Variants of an antibody Fv against ribosomal protein bL21

The target is large ribosomal subunit protein bL21: MYAIVRSGGRQHKVAVGDIVEVDKISTGKVGDTVELSTLLVVDGDAVTSDPWVLAGIKVQAEIVDHHKGQKIDILRYKNKTGYRRRQGHRQQYTAIKVTEIPAAAK

The starting Fv, numbered sequentially along each chain, is: VH: EVQLVQSGAEVKKPGASVKVSCKASGYTFTGHDMHWVRQAPGQGLEWIGGIDPEDGTAYYRRKFQGRVTMTADTSTSTVYMELSSLRSEDTAVYYCARVSRDEEYEVYFWDYWGQGTLVTVSS VL: DVQVTQSPSSLSASVGDRVTITCRSSQSLEDEDYNDSLSWYLHKPGKAPQLLIYDISNRASGVPDRFSGSGSGTDFTLTISSLQPEDFATYYCLQDTKDSLTFGQGTKVEIK

Co-folded model of the target and the binder:
Amino acid sequence: MYAIVRSGGRQHKVAVGDIVEVDKISTGKVGDTVELSTLLVVDGDAVTSDPWVLAGIKVQAEIVDHHKGQKIDILRYKNKTGYRRRQGHRQQYTAIKVTEIPAAAK
Amino acid sequence: EVQLVQSGAEVKKPGASVKVSCKASGYTFTGHDMHWVRQAPGQGLEWIGGIDPEDGTAYYRRKFQGRVTMTADTSTSTVYMELSSLRSEDTAVYYCARVSRDEEYEVYFWDYWGQGTLVTVSS
Amino acid sequence: DVQVTQSPSSLSASVGDRVTITCRSSQSLEDEDYNDSLSWYLHKPGKAPQLLIYDISNRASGVPDRFSGSGSGTDFTLTISSLQPEDFATYYCLQDTKDSLTFGQGTKVEIK
């Protein structure tokens, strides 16, 4: 059984017990409960794709960590000399553990 | 001009639910998370949770898990907080607050707040 | 669980006084993987809270320069260099760490 969920403008395929890396959830804290919008639920041959049914399905997760990604270089040009200057940046992420994919009510 | 306008005061019995609204204007609604903070009489401020209106992701302080639901309606630029199984200690003024991020330091803060909604829980 | 304690809980002061409020956290605000921050809010009865200082020392837009913030580690300070009539309020610090989003208990500043 798995679901497709939306977080941070991206879609994720998740099953209960998965640890998923999403874009940082604002000021959410380790141990907080997260409810994700569900786009699709697949349970064997049973597929739930009706938006009205899915609106009642919130995939449950728990924040387990926050971390930064790999440092990336941001190139900048300065004046007519054309030199490049490195500017470090690390994207912020949240790790969530999927705890429940609710069954469709009908 | 950024404005957050909340629904009016509510009086509820223990065990009931309350749904408070927060209508946003003056900015791109989906570009900022919305948080909820409350203050009980004679007490300090307490954070409840928040929602990302872009994708509907909600997150709640563990204390409120199972009793709070936050939703957003992008067509009306409105966030809702519903608190169920009300107790007398849930009597408080409830505020919505907009989350902003400083782009240089990548930290978050609450720059605009609603006027507050008094919820009274009494038998 | 992270504890955030403000000192004093209340104080009485006159217009023109220098006021200092401290905020102490049980957890240091130094994390390599999370941008820890501490902010200060002002709250008057019947009004919405107002942001004063974010990320320890940055004044929010429109906040007078008589408000300043400082500190590091576990100890942080809000200073009002010359108290004005509109500054009588309750002040809250807010700690944002990986594990905690916690207000201090508040410091009430009253007219003497």
């Amino acid at each position: 059984m798995y679901a497709i969920v939306r977080s941070g403008g991206r879609q994720h395929k998740v099953a209960v017990g998965d640890i998923v890396e999403v874009d940082k959830i604002s000021t959410g804290k380790v141990g907080d409960t997260v409810e994700l919008s569900t786009l699709l639920v697949v349970d064997g041959d049973a597929v739930t794709s009706d938006p009205w049914v899915l609106a009642g399905i919130k995939v449950q997760a728990e924040i387990v960590d926050h971390h930064k990604g790999q440092k990336i270089d941001i190139l900048r040009y300065k004046n007519k000399t054309g030199y490049r200057r490195r500017q470090g940046h690390r994207q912020q992420y949240t790790a969530i553990k999927v705890t429940e994919i609710p069954a469709a009510a009908k | 001009e950024v404005q957050l306008v909340q629904s009016g005061a509510e009086v509820k019995k223990p065990g009931a639910s309350v749904k408070v609204s927060c209508k946003a204007s003056g900015y791109t609604f989906t570009g900022h998370d919305m948080h909820w903070v409350r203050q009980a009489p004679g007490q300090g401020l307490e954070w409840i949770g928040g929602i990302d209106p872009e994708d509907g992701t909600a997150y709640y302080r563990r204390k409120f898990q199972g009793r709070v639901t936050m939703t957003a309606d992008t067509s009306t630029s409105t966030v809702y907080m519903e608190l169920s199984s009300l107790r007398s200690e849930d009597t408080a003024v409830y505020y919505c607050a907009r989350v902003s991020r400083d782009e240089e330091y990548e930290v978050y803060f609450w720059d605009y707040w609603g006027q507050g909604t008094l919820v009274t829980v009494s038998s | 669980d992270v504890q955030v304690t403000q000192s004093p809980s209340s104080l009485s002061a006159s217009v023109g006084d220098r006021v200092t409020i401290t905020c102490r956290s049980s957890q240091s605000l130094e994390d390599e993987d999370y941008n820890d921050s501490l902010s200060w809010y002002l709250h008057k009865p019947g009004k919405a809270p107002q942001l004063l200082i974010y990320d320890i020392s940055n004044r929010a837009s429109g906040v007078p320069d008589r408000f300043s913030g400082s500190g590091s580690g576990t100890d942080f300070t809000l200073t009002i260099s010359s108290l004005q009539p509109e500054d009588f309020a309750t002040y809250y610090c807010l700690q944002d760490t990986k594990d905690s989003l916690t207000f201090g208990q508040g410091t009430k500043v009253e007219i003497k």

Every structure and binding outcome here comes from computation, and only experiments could confirm them.

1. We begin with VH Glu106Asp, in CDR-H3, where the glutamate hydrogen-bonds to target Gln92. Versus the starting design, this variant is probably an equally good binder, so we stay with glutamate. Aspartate makes the same bond, though a little packing is lost elsewhere. Side-chain length seems to matter little here.

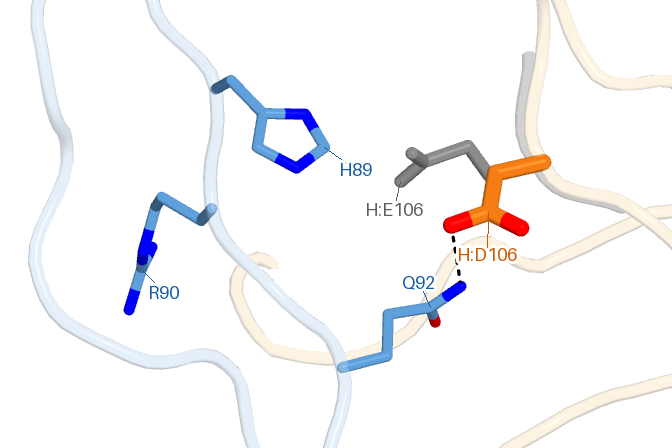
VH Glu106Asp, with the old side chain in gray, the new one in orange, and target His89, Arg90 and Gln92 in blue. Dashes in these pictures mark polar contacts in a single prediction; only those that persist from model to model count as bonds in the text.

2. Next is VL Ser100Gly, in CDR-L3, where the serine only grazes target Lys29. With this replacement, predicted binding suffers, and we keep serine. The variant has no reliable modelled placement on the target. Perhaps glycine loosens a loop whose neighboring residues hold the target.

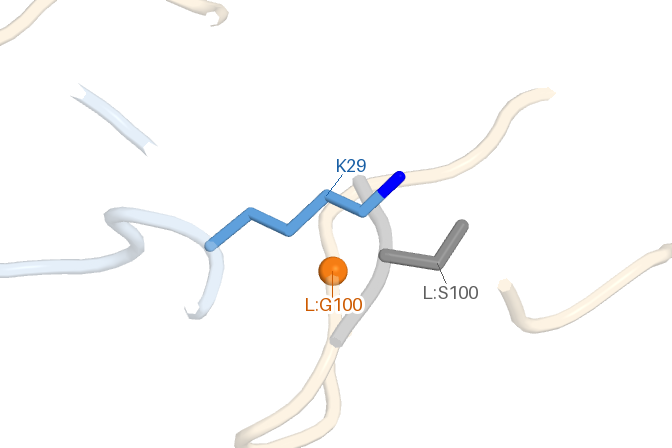
VL Ser100Gly beside target Lys29.

3. Now take VH Ala58Ile, in CDR-H2. The alanine's backbone hydrogen-bonds to the backbone of Glu35, in a target strand. Owing to this replacement, the complex is expected to strengthen, and this becomes the best design so far. The backbone bond stays, VH Gly56 gains a hydrogen bond to target Lys58, and nearby packing shifts. Isoleucine adds no contact of its own, so its branched side chain may help by favoring the extended shape that strand pairing needs.

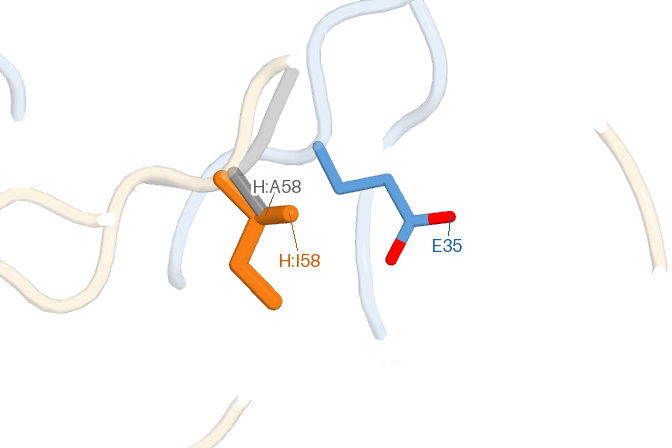
VH Ala58Ile beside target Glu35.

4. One residue back, we have VH Thr57Glu. The threonine lightly brushes target Arg6 and the stretch from Val34 to Ser37. Versus the best design so far, the variant is probably a far weaker binder, and threonine stays. No dependable bound structure emerges. A longer, charged side chain may crowd this spot or be repelled by target Glu35.

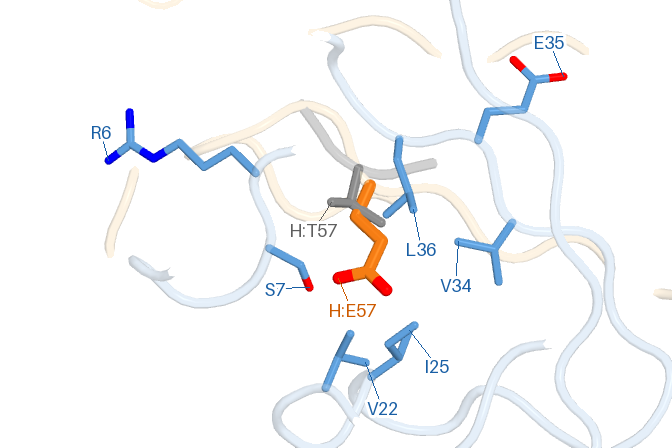
VH Thr57Glu laid onto the earlier design's pose, with target Arg6, Ser7 and Val34 to Leu36.

5. This step makes VL Asp99Tyr, in CDR-L3, where the aspartate skims target Lys29 and Val30. Here computed binding improves, and we carry the tyrosine forward. It rests against target Val30, whose nonpolar side chain plausibly suits an aromatic ring better than a charge. Small contact changes elsewhere may also contribute.

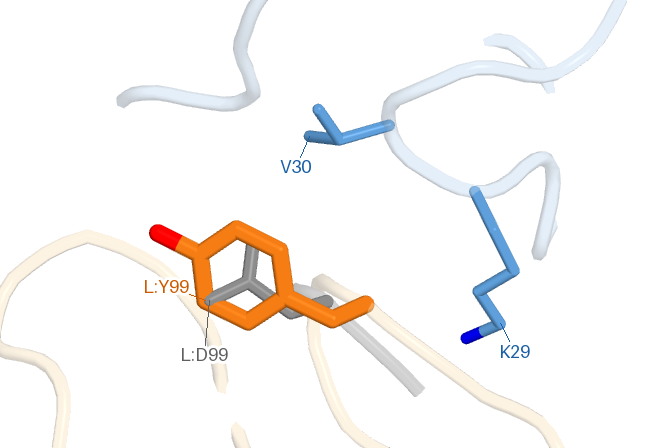
VL Asp99Tyr with target Lys29 and Val30.

6. Consider VL Lys98Tyr. The lysine pairs its backbone with target Val30, lies against Val30 and His66, bonds to the His66 backbone and forms a salt bridge with Asp65. With tyrosine, the complex is predicted to weaken sharply, so we retain lysine. The new contacts cannot be trusted, but tyrosine has no positive charge to offer target Asp65, and its ring may fit poorly where a flexible chain lay.

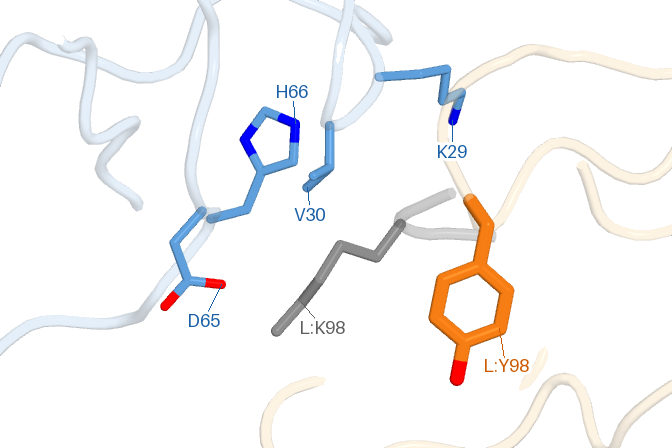
VL Lys98Tyr laid onto the earlier design's pose, with target Lys29, Val30, Asp65 and His66.

7. In the same loop comes VL Thr97Val. The threonine uses its backbone to hydrogen-bond to target Lys29. Against the best design so far, this variant is probably much the weaker binder, and we set it aside. It settles into no convincing position. Valine is similar in size and has the same backbone, so that contact doesn't explain the drop. The hydroxyl may support the loop's shape.

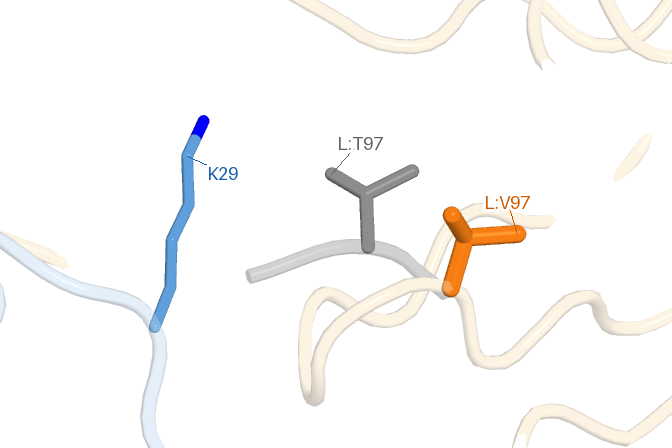
VL Thr97Val beside target Lys29.

8. We return to CDR-H3 for VH Tyr108Gln. The ring lies across a target loop, touching Lys24, Ser26 and Thr27. On this replacement, modelled binding suffers, and tyrosine remains. Glutamine hydrogen-bonds to target Lys24 and still touches Thr27, but covers less of the loop, while VH Arg101 now sits near the like-charged target Lys24. The new bond apparently cannot make up for these changes.

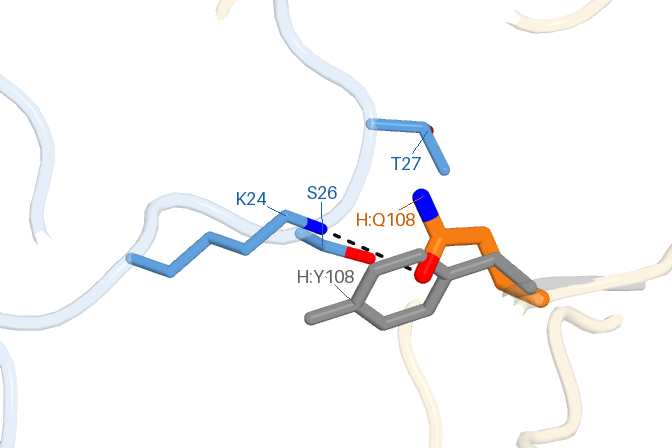
VH Tyr108Gln with target Lys24, Ser26 and Thr27.

9. In CDR-L1, the step is VL Tyr34Arg. This tyrosine leans on target Lys24 and His66 and hydrogen-bonds to Lys29. Owing to the replacement, the complex is expected to weaken greatly, so we leave it behind. Arginine finds no lasting partner, and VL Lys98 loses its bond to target His66, although VL Asn35 gains one to target Gln92. A positive charge is probably unwelcome beside the target's lysines.

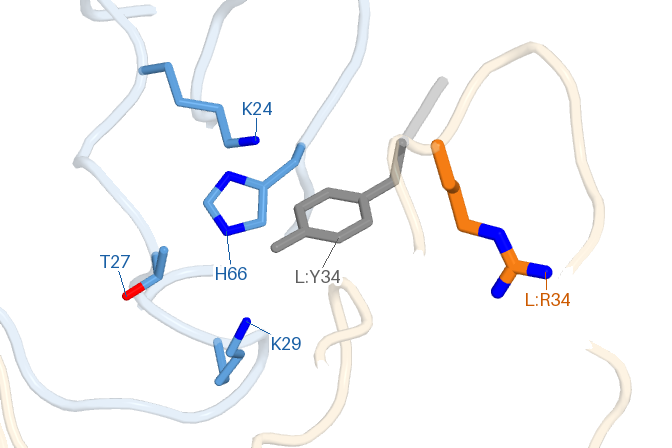
VL Tyr34Arg with target Lys24, Thr27, Lys29 and His66.

10. Now look at VH Asp55Tyr, in CDR-H2. The aspartate touches target Arg6 and Ser7, hydrogen-bonds to the Gly8 backbone, and bonds through its own backbone to Ser37. Versus the best design so far, the variant is probably the stronger binder, and we adopt it. Tyrosine keeps the Ser37 bond and spreads over target Arg6, Gly8 and Gly9, while VH Tyr59 gains a bond to target Ser26. Glycines leave the backbone exposed, and covering it with a flat ring may outweigh the lost Gly8 bond.

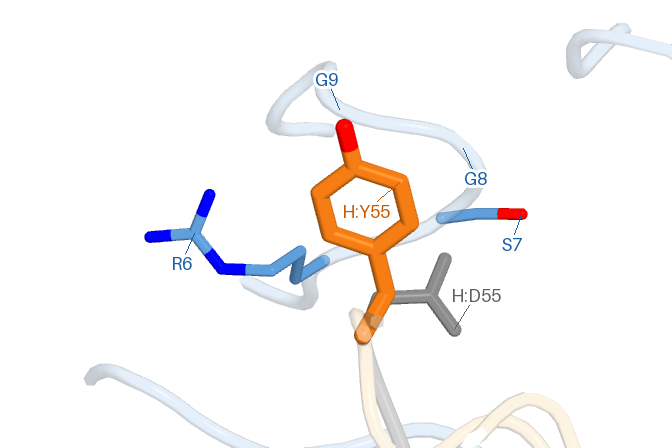
VH Asp55Tyr with target Arg6, Ser7, Gly8 and Gly9.

11. Next comes VH Glu104Asp, at a CDR-H3 residue with no persistent hold on the target. Predicted binding is essentially unaffected, and we keep glutamate. Aspartate is equally unengaged, which may explain the tolerance, though VH Arg61 loses a salt bridge to target Asp32.

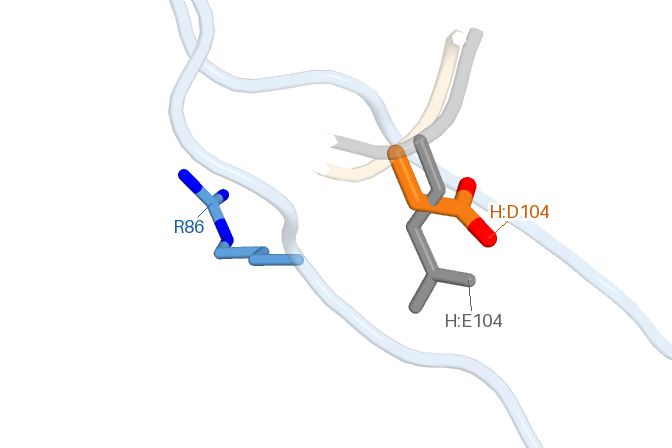
VH Glu104Asp with target Arg86.

12. With VH Ile58Ala, we restore the starting residue where isoleucine pairs its backbone with target Glu35. As a result, the modelled complex weakens, and isoleucine stays. Alanine keeps the pairing, but the bonds from VH Gly56 to target Lys58 and from VH Tyr59 to target Ser26 disappear. Together with step 3, this suggests that isoleucine helps position its neighbors.

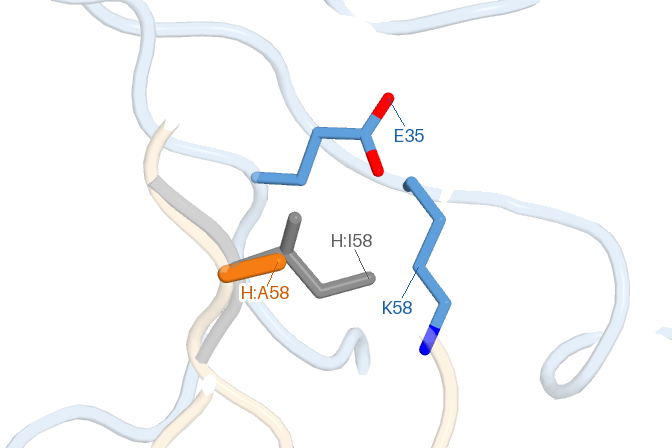
VH Ile58Ala with target Glu35 and Lys58.

13. We revisit CDR-H3 with VH Glu106Gln. By now the glutamate hydrogen-bonds to target His89 as well as Gln92. Versus the best design so far, the variant probably binds about equally well, and we don't carry it forward. Glutamine makes only glancing contact with target His89, Arg90 and Gln92, so those bonds seem to contribute little.

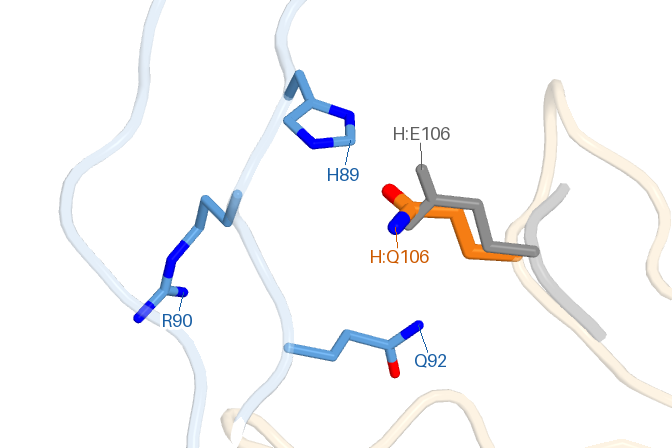
VH Glu106Gln with target His89, Arg90 and Gln92.

14. In CDR-H1 we have VH Asp33Lys, where the aspartate hydrogen-bonds to target Ser26. Here computed binding suffers badly, and we keep aspartate. Lysine touches Ser26 without bonding to it, and the links from VH Gly56 to target Lys58 and from VH Arg61 to target Asp32 are lost. Its length or reversed charge may disturb how VH sits.

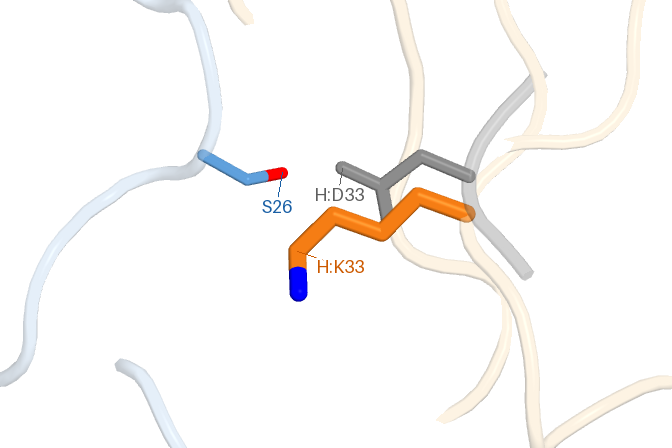
VH Asp33Lys beside target Ser26.

The best design overall carries VH Ala58Ile, VL Asp99Tyr and VH Asp55Tyr, and is predicted to bind far better than the start: VH: EVQLVQSGAEVKKPGASVKVSCKASGYTFTGHDMHWVRQAPGQGLEWIGGIDPEYGTIYYRRKFQGRVTMTADTSTSTVYMELSSLRSEDTAVYYCARVSRDEEYEVYFWDYWGQGTLVTVSS VL: DVQVTQSPSSLSASVGDRVTITCRSSQSLEDEDYNDSLSWYLHKPGKAPQLLIYDISNRASGVPDRFSGSGSGTDFTLTISSLQPEDFATYYCLQDTKYSLTFGQGTKVEIK

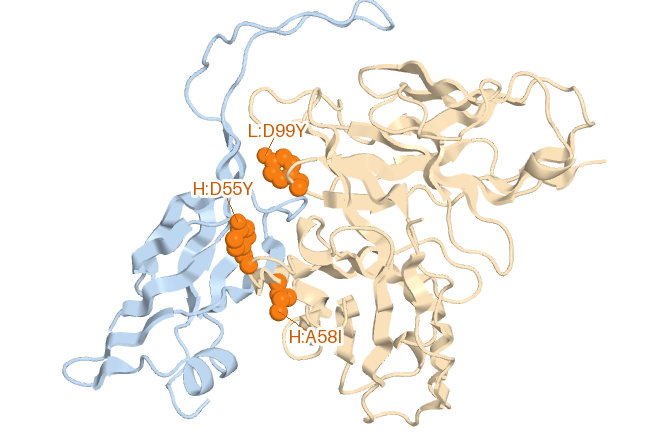
The final complex, with the target in pale blue, the binder in pale orange, and the side chains that differ from the start as orange spheres.

So what does bL21 want from a binder? In VH, the predictions favor backbone pairing of Ile58 and Tyr60 with the target strand at Glu35 and Thr33, with isoleucine preferred to alanine at 58. They also favor aromatic rings on the target's loops: VH Tyr55 over Gly8 and Gly9, VH Tyr108 on Ser26 and Thr27, VL Tyr34 by Lys24, and VL Tyr99 on Val30.

Among charged residues, they favor VL Lys98 facing target Asp65 and the short VH Asp33 bonding to target Ser26. Small hydroxyl-bearing residues are preferred at VH 57, VL 97 and VL 100, despite little side-chain contact, while VH 104 and 106 tolerate conservative replacements. The changes to avoid, by these predictions, are long positive side chains at VH 33 or VL 34, glutamate at VH 57, losing the ring at VH 108, and giving up the lysine or those small hydroxyl-bearing residues in CDR-L3.